# Side-chain swaps in an antibody Fv against the atr1 carrier domain

The target is the carrier domain of the non-reducing polyketide synthase atr1 from *Stereocaulon alpinum*.

Target (residues unprefixed): NGAAKKLKSLIASYVGIAEDAISDDANIADLGVDSLAATELADEISNDFAKEIDGGELPMMTFGELCRIVAPEMAAK

Starting Fv (heavy chain H: and light chain L:, each numbered sequentially): VH: EVQLLESGPGLVKPSQTLSLTCTVSGGPISRRLVQWSWIRQHPGKGLEWIGYIFYDRSTNYNPSLKSRVAMSVDTSKNQFSLTLSSVTAADTAVYYCARGSKVLKYLGIWGQGTLVTVSS VL: DIQMTQSPSSLSASVGDRVTIACRASQSIGDDLNWYQQKPGKAPKLLIYAADSLQSGVPSRFSGSGSGTDFTLTISSVRPEDFATYFCQQEDDSSATFGQGTKVDIK

The two are predicted to dock like this:
């Protein structure tokens, strides 16, 4: 929950959209994250969650997939 | 993984300028939504925010210290720096640099801190 | 300028006790309130952000609550490793302010 809110805040700020517009099945690239923003966003996520996220792979993920990587306990359900 | 390390003289004489540098490793300093921050802690007391600087060199300083504080960024060395002028014994403290998030509004990564003593 | 006041300044607790620390802001700050833990000789570590959100890797015995001006950090069952000083902190567009800290001694 806190992890998902944090991720939404980061994505929304880099793209300029509302957090409410980000659903679990939203593709990150479709939200407007270009390659430069993806690199910076991946760095922010990696530092805040202590997880390695590849900026090249990030745009190909859905938001739900990203959440499962950074918060595996949520995915275990 | 980003790590921060403070460096600078541990002893400064009254009326002189205190100068500290924070070296950023594991990631570039060139991040537009990161607040490169300085915080200090007086012996046996609480934390006092000094200010932050963005990669574009815009700054925000604690109003109580603003007349004596300056910060800078050196992107070629991946460092940011603090100067505090006209120091007195009241400026003796452990100084921390920290990586803050403009978006998340917290200080997520901190350096280990360096003690600066102001004494004759 | 926003002032943050913590209470109590210090407390002693036994392992297993419920510990509650209060933080009061001099004016409403919404939910923009963070909690940090600092052990002797170490830098502060973020525990709670946005009043009630747990940072990654922080044990679930820590929780935060409150909004506006009155905030609480709770440790539901204190462990020996929770001996530390706890700080609340707010951040707005122009400044950041910490509370004076609460020292928790574990008996």
């Amino acid at each position: 929950n806190g992890a998902a809110k944090k991720l939404k805040s980061l994505i929304a700020s880099y793209v300029g959209i509302a957090e409410d517009a980000i659903s679990d099945d939203a593709n990150i690239a479709d939200l407007g994250v270009d390659s430069l923003a993806a690199t910076e966003l991946a760095d922010e996520i990696s530092n805040d969650f202590a997880k390695e996220i590849d900026g090249g792979e990030l745009p190909m993920m859905t938001f739900g997939e990203l959440c499962r990587i950074v918060a595996p306990e949520m995915a275990a359900k | 993984e980003v790590q921060l390390l403070e460096s600078g003289p541990g002893l400064v004489k009254p009326s002189q300028t205190l100068s500290l540098t924070c070296t950023v490793s594991g990631g570039p300093i060139s991040r537009r939504l990161v607040q490169w921050s300085w915080i200090r802690q007086h012996p046996g007391k609480g934390l006092e925010w000094i200010g932050y600087i963005f990669y574009d060199r815009s700054t925000n300083y604690n109003p109580s210290l603003k007349s004596r504080v300056a910060m800078s960024v050196d992107t070629s060395k991946n460092q940011f720096s603090l100067t505090l002028s006209s120091v007195t014994a009241a400026d003796t403290a452990v100084y921390y640099c920290a990586r803050g998030s403009k978006v998340l509004k917290y200080l997520g990564i901190w350096g280990q801190g360096t003690l600066v003593t102001v004494s004759s | 300028d926003i002032q943050m006041t913590q209470s109590p300044s210090s407390l002693s607790a036994s392992v297993g006790d419920r510990v509650t620390i209060a933080c009061r802001a001099s004016q409403s700050i919404g939910d923009d309130l963070n909690w940090y833990q600092q052990k002797p000789g170490k830098a502060p570590k973020l525990l709670i952000y946005a009043a009630d959100s747990l940072q990654s890797g922080v044990p679930s015995r820590f929780s935060g609550s409150g909004s506006g001006t009155d905030f609480t950090l709770t440790i539901s069952s204190v462990r020996p490793e929770d001996f530390a000083t706890y700080f609340c902190q707010q951040e707005d567009d122009s400044s950041a302010t910490f509370g004076q800290g609460t020292k928790v001694d574990i008996k």

All structures and binding effects described here are computed predictions, not laboratory measurements.

## Step 1: H:Tyr106→Phe

In CDR-H3, H:Tyr106 hydrogen-bonds to target Lys6 and Asp48 and rests against Lys6. Removing its hydroxyl is predicted to boost binding greatly, and this variant becomes the parent.

H:Phe106 lies against Asp48, while H:Leu104 gains contact with Phe49 and H:Arg31 forms a salt bridge to Glu44. The hydroxyl may have held the loop in a less favorable position despite its hydrogen bonds.

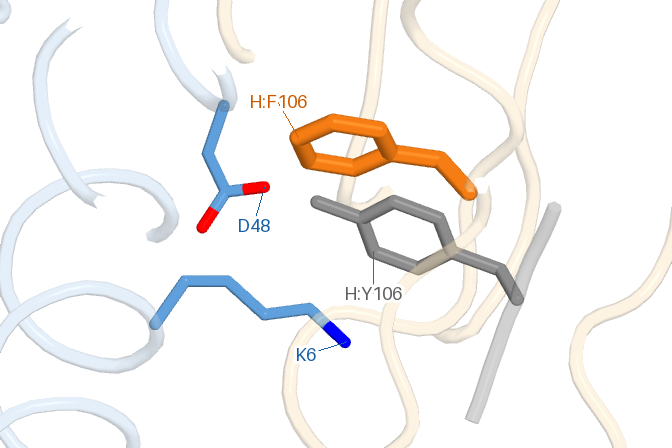
H:Tyr106→Phe beside Lys6 and Asp48, with the old side chain gray, the new one orange and target residues blue. These views use one predicted model apiece and draw its polar contacts as dashes; the text goes by what most predictions agree on, which may be fewer bonds.

## Step 2: H:Leu104→Tyr

H:Leu104, also in CDR-H3, nestles among Lys6, Leu10, Asp48 and Phe49, and its backbone hydrogen-bonds to Lys6. With tyrosine, the modelled interaction gets much weaker, so the parent stands.

Tyrosine keeps the same partners, so contacts alone do not explain the drop. This partly hydrophobic site may accommodate leucine better than a rigid, polar-tipped ring.

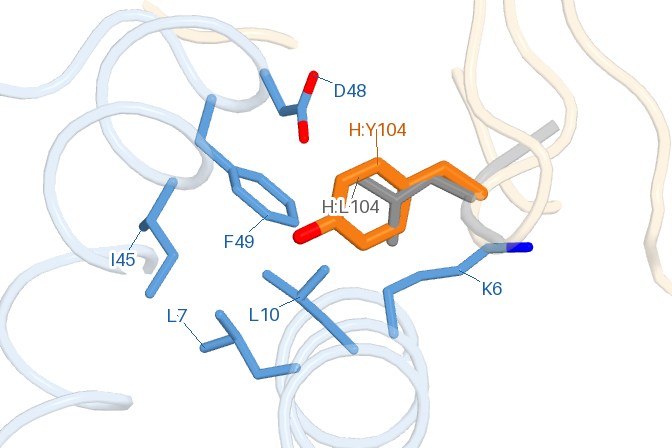
H:Leu104→Tyr among Lys6, Leu7, Leu10, Ile45, Asp48 and Phe49.

## Step 3: H:Leu33→His

H:Leu33 of CDR-H1 leans on Tyr14. Predicted binding is essentially unchanged by histidine, and the swap is set aside.

Histidine still meets Tyr14 and adds a hydrogen bond to Ser13, but H:Leu104 loses touch with Leu10. The gain and loss may cancel.

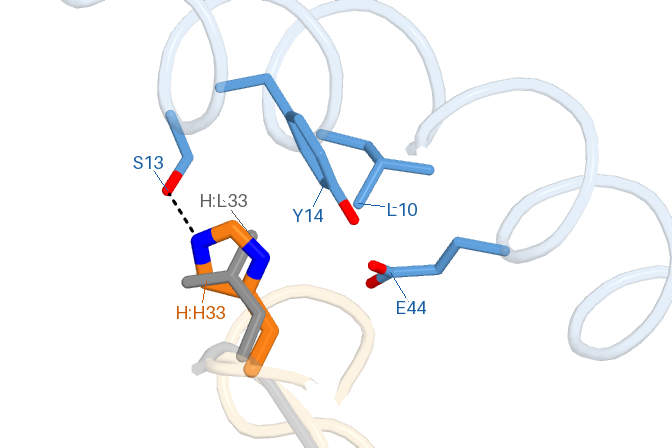
H:Leu33→His near Leu10, Ser13, Tyr14 and Glu44.

## Step 4: H:Leu33→His, H:Ser101→Asn and L:Ser53→Thr

H:Leu33 contacts Tyr14, H:Ser101 in CDR-H3 grazes Asp48, and L:Ser53 in CDR-L2 touches Ala3 and hydrogen-bonds to its backbone. Predicted binding is improved, and all three swaps enter the parent.

H:His33 now hydrogen-bonds to Ser13 and Glu44, H:Asn101 to Glu44 and Asp48, and L:Thr53 to the backbone of Gly2. Hydrogen-bond donors plausibly suit this acidic helix face. Histidine alone made no difference, so the gain presumably needs one or both other swaps, but their shares are unknown.

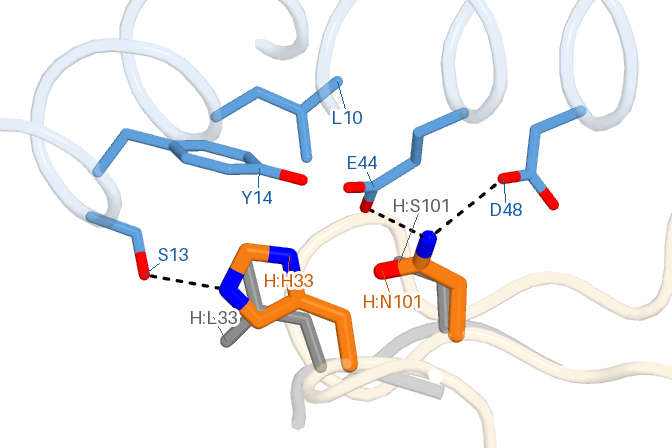
H:Leu33→His and H:Ser101→Asn with Leu10, Ser13, Tyr14, Glu44 and Asp48.

## Step 5: H:Gly108→Ser

H:Gly108 in CDR-H3 makes no lasting contact with the target. With serine, the modelled interaction gets stronger, and the swap is carried forward.

H:Ser108 hydrogen-bonds to Asp48, and H:Arg99 settles against Asn47 and Asp48. A small hydroxyl-bearing side chain seems to fill unused space and offer the carboxylate another donor.

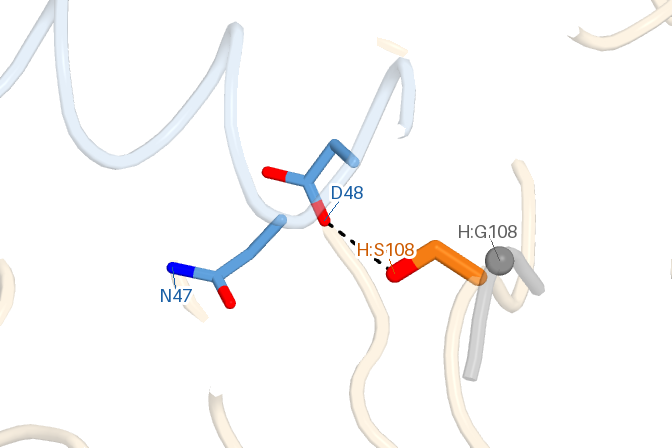
H:Gly108→Ser beside Asn47 and Asp48.

## Step 6: H:Arg99→His, L:Thr53→Leu and L:Leu54→Tyr

H:Arg99 of CDR-H3 lies along Asn47 and forms a salt bridge with Asp48. In CDR-L2, L:Thr53 hydrogen-bonds to the Gly2 backbone and L:Leu54 brushes Glu73. Together the swaps are predicted to diminish binding sharply, and none is kept.

The Fv shifts on the target, and framework residue H:Val2 loses Asn47. H:His99 only skims Glu44, L:Leu53 meets Lys6, and L:Tyr54 hardly reaches Asp48 and Ala50. Losing the salt bridge and the Gly2 bond may loosen the fit, though no single swap can be blamed.

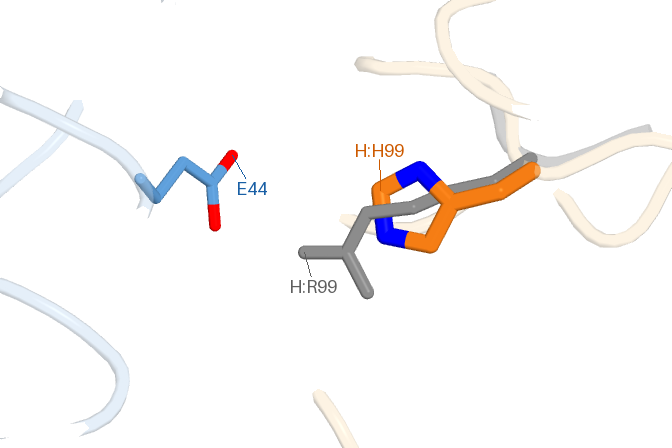
H:Arg99→His near Glu44, with the old binder overlaid on the new pose.

## Step 7: L:Leu54→Arg

L:Leu54 makes only glancing contact with Glu73. Arginine leaves predicted binding about the same, and the parent keeps leucine.

L:Arg54 does form a salt bridge with Glu73. Such a peripheral ion pair probably earns little, because water competes for both charges.

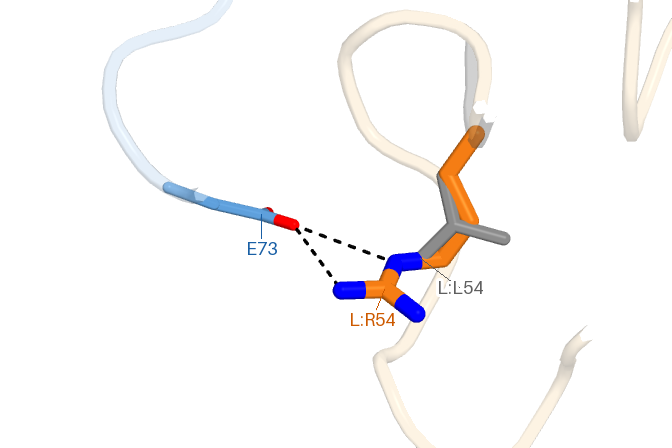
L:Leu54→Arg beside Glu73.

## Step 8: H:Arg31→Lys

H:Arg31 in CDR-H1 rests on Glu40 and pairs with Asp43. With lysine, predicted binding is effectively unchanged, so arginine stays.

H:Lys31 gives up the Glu40 contact but preserves the Asp43 salt bridge, suggesting that charge matters more here than shape.

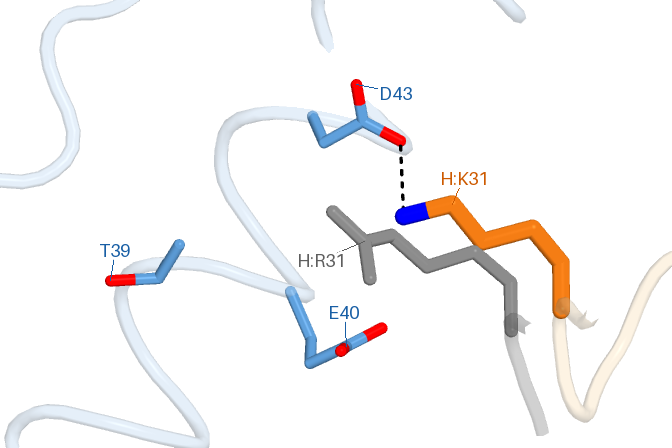
H:Arg31→Lys near Thr39, Glu40 and Asp43.

## Step 9: H:Arg32→Met, H:Lys105→Ile and L:Tyr49→Leu

H:Arg32 in CDR-H1 touches Tyr14 and pairs with Glu40, while H:Lys105 in CDR-H3 grazes Lys6. Framework residue L:Tyr49 covers Ala3, Lys6 and Phe49. Predicted binding is greatly reduced, and the parent is retained.

H:Met32 has no stable partner, and neighboring H:His33 loses its hydrogen bonds to Tyr14 and Glu44. L:Leu49 lets go of Lys6, while H:Ile105 remains marginal. The lost charge pair and the lost aromatic cover are both plausible causes.

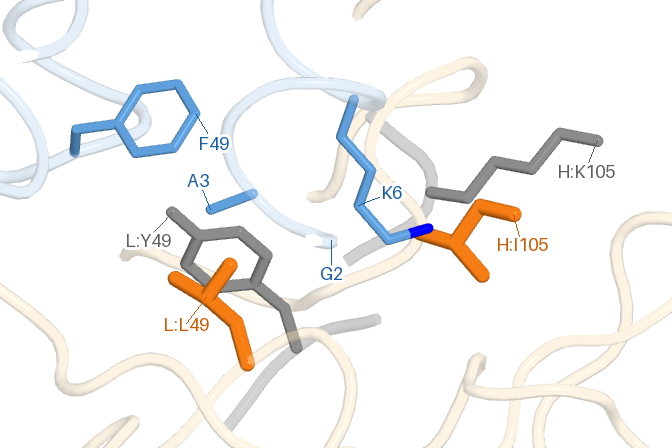
L:Tyr49→Leu and H:Lys105→Ile with Gly2, Ala3, Lys6 and Phe49.

## Step 10: H:Ser108→Tyr

H:Ser108 sits against Asp48 and hydrogen-bonds to it. Tyrosine is predicted to diminish binding and is not adopted.

The ring touches Asp48 and Ala50, but the hydrogen bond disappears. L:Gln55 and L:Ser56 also stop packing against target Phe49 and Ala50, respectively, which suggests crowding.

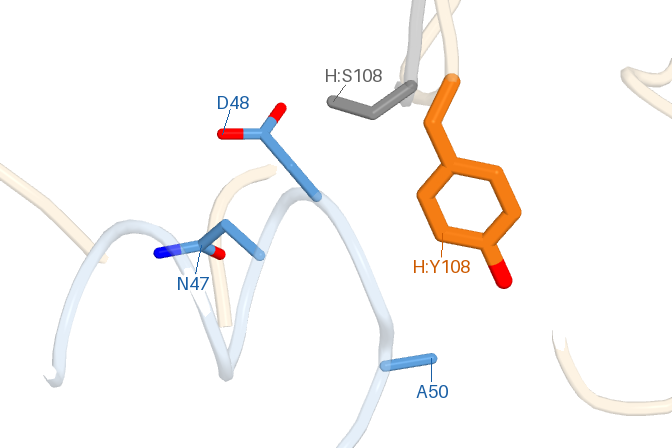
H:Ser108→Tyr near Asn47, Asp48 and Ala50.

## Step 11: H:Val103→Thr

H:Val103 in CDR-H3 lies on Ser9 and Leu10. The modelled interaction gets weaker with threonine, so valine remains.

Threonine has nearly the same shape and keeps both contacts. It trades a methyl for a hydroxyl without gaining a hydrogen bond to the target, probably a poor exchange beside nonpolar Leu10.

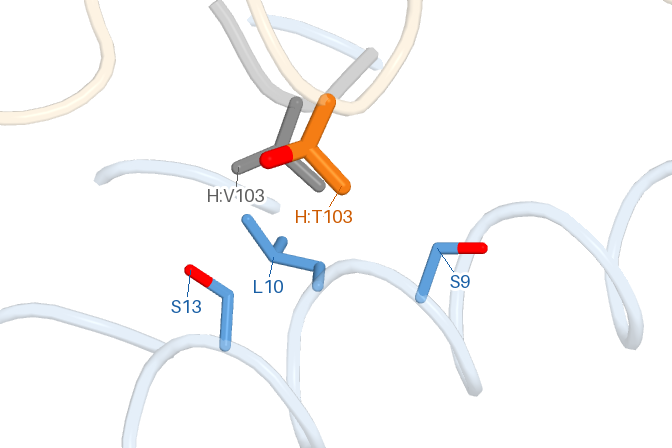
H:Val103→Thr against Ser9, Leu10 and Ser13.

## Step 12: H:Arg99→Asn, H:Leu104→Phe and L:Tyr49→Phe

H:Arg99 pairs with Asp48, H:Leu104 occupies the site beside Leu10 and Phe49, and L:Tyr49 spans Ala3, Lys6 and Phe49. This combination is predicted to diminish binding severely and is dropped.

Both phenylalanines keep the old partners, and H:Phe104 also reaches Glu44. H:Asn99 offers Asp48 a neutral hydrogen bond in place of the salt bridge, and H:Arg31 loses its pairing with Asp43. The missing charge could be responsible, as could a ring at H:104, given step 2.

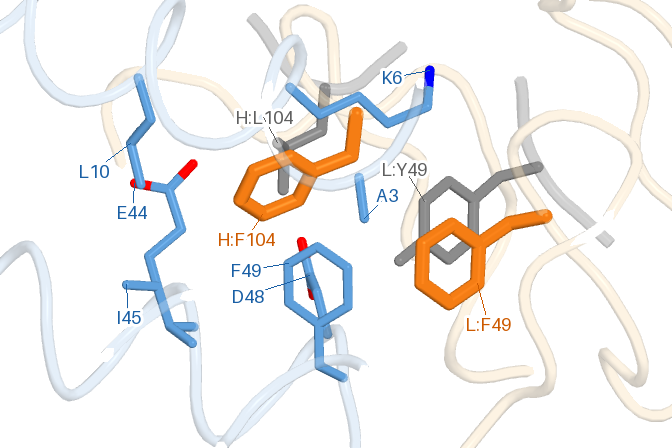
H:Leu104→Phe and L:Tyr49→Phe among Ala3, Lys6, Leu10, Glu44, Ile45, Asp48 and Phe49.

## Step 13: H:Asn101→Lys

H:Asn101 hydrogen-bonds to Glu44 and Asp48. Predicted binding is reduced with lysine, and the parent keeps asparagine.

H:Lys101 forms salt bridges with both acids and touches Leu10. However, H:Arg32 loses its Glu40 salt bridge, and H:His33 its hydrogen bonds to Ser13 and Tyr14. The longer, charged side chain appears to unsettle CDR-H1 at a cost exceeding its own gains.

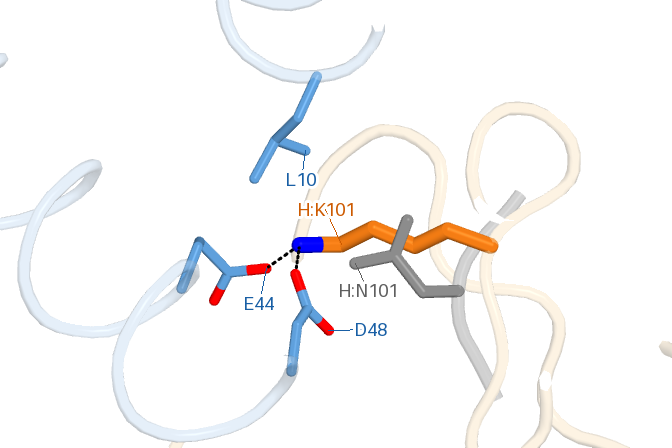
H:Asn101→Lys beside Leu10, Glu44 and Asp48.

## Step 14: H:Leu104→Asp

H:Leu104 contacts Lys6, Leu10, Asp48 and Phe49. With aspartate, the modelled interaction gets far weaker, and leucine stays.

H:Asp104 holds on to Lys6 but abandons Leu10 and Phe49, and its negative charge sits close to Asp48. That residue in turn loses its hydrogen bond with H:Ser108. Repulsion and lost hydrophobic packing likely compound each other.

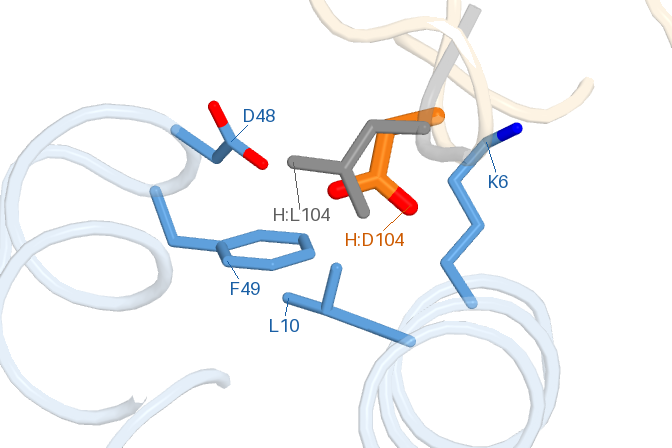
H:Leu104→Asp among Lys6, Leu10, Asp48 and Phe49.

## Step 15: H:Arg99→Ser, H:Asn101→Ser and L:Tyr49→His

H:Arg99 and H:Asn101 both engage Asp48, the latter also bonding to Glu44, while L:Tyr49 lies over Ala3, Lys6 and Phe49. Predicted binding is reduced by a wide margin, leaving the parent in place.

H:Ser99 falls out of contact, H:Ser101 only brushes the target, and L:His49 retains just Phe49. These shorter side chains probably cannot reach their partners, although their separate costs are unresolved.

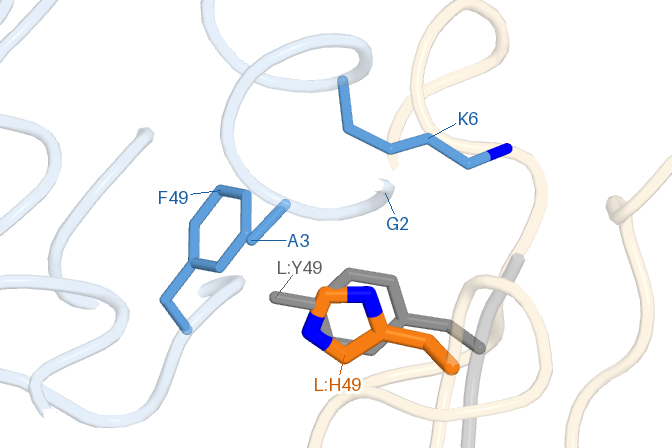
L:Tyr49→His near Gly2, Ala3, Lys6 and Phe49.

## What this target wants

The best design is the parent from step 5, carrying H:Leu33→His, H:Ser101→Asn, H:Tyr106→Phe, H:Gly108→Ser and L:Ser53→Thr. Its predicted binding is greatly improved over the start, and its interface is modelled with confidence.

Final Fv: VH: EVQLLESGPGLVKPSQTLSLTCTVSGGPISRRHVQWSWIRQHPGKGLEWIGYIFYDRSTNYNPSLKSRVAMSVDTSKNQFSLTLSSVTAADTAVYYCARGNKVLKFLSIWGQGTLVTVSS VL: DIQMTQSPSSLSASVGDRVTIACRASQSIGDDLNWYQQKPGKAPKLLIYAADTLQSGVPSRFSGSGSGTDFTLTISSVRPEDFATYFCQQEDDSSATFGQGTKVDIK

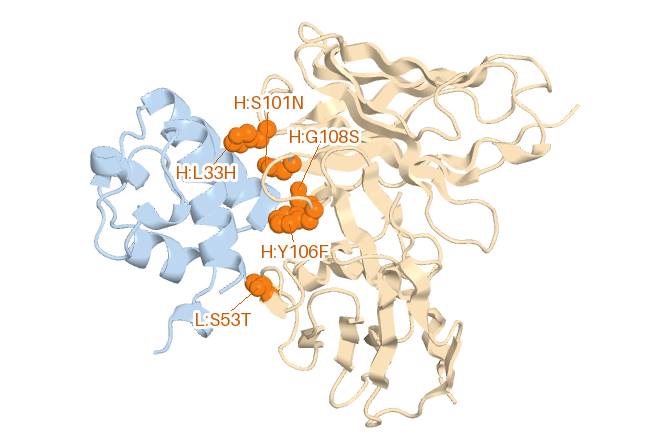
The final complex, with the target pale blue, the binder pale orange and side chains that differ from the start as orange spheres.

The predictions favor aliphatic side chains against the patch around target Leu10 and Phe49: valine at H:103 and leucine at H:104. Nearby, they prefer phenylalanine to tyrosine at H:106.

Around Glu44 and Asp48, they favor compact donors, with asparagine at H:101 and serine at H:108, alongside histidine at H:33. Asp43 accepts either arginine or lysine at H:31. The best design also keeps H:Arg32 on Glu40, H:Arg99 on Asp48, L:Tyr49 over Ala3, Lys6 and Phe49, and L:Thr53 on Gly2. Designs replacing these fared much worse, but always with several swaps at once, so their individual importance is uncertain.

The predictions disfavor a ring or negative charge at H:104, a hydroxyl at H:103, bulk at H:108 and lysine at H:101. An added salt bridge is not enough in itself: it brings no predicted gain at the rim, and it can accompany a loss when neighboring contacts are disturbed.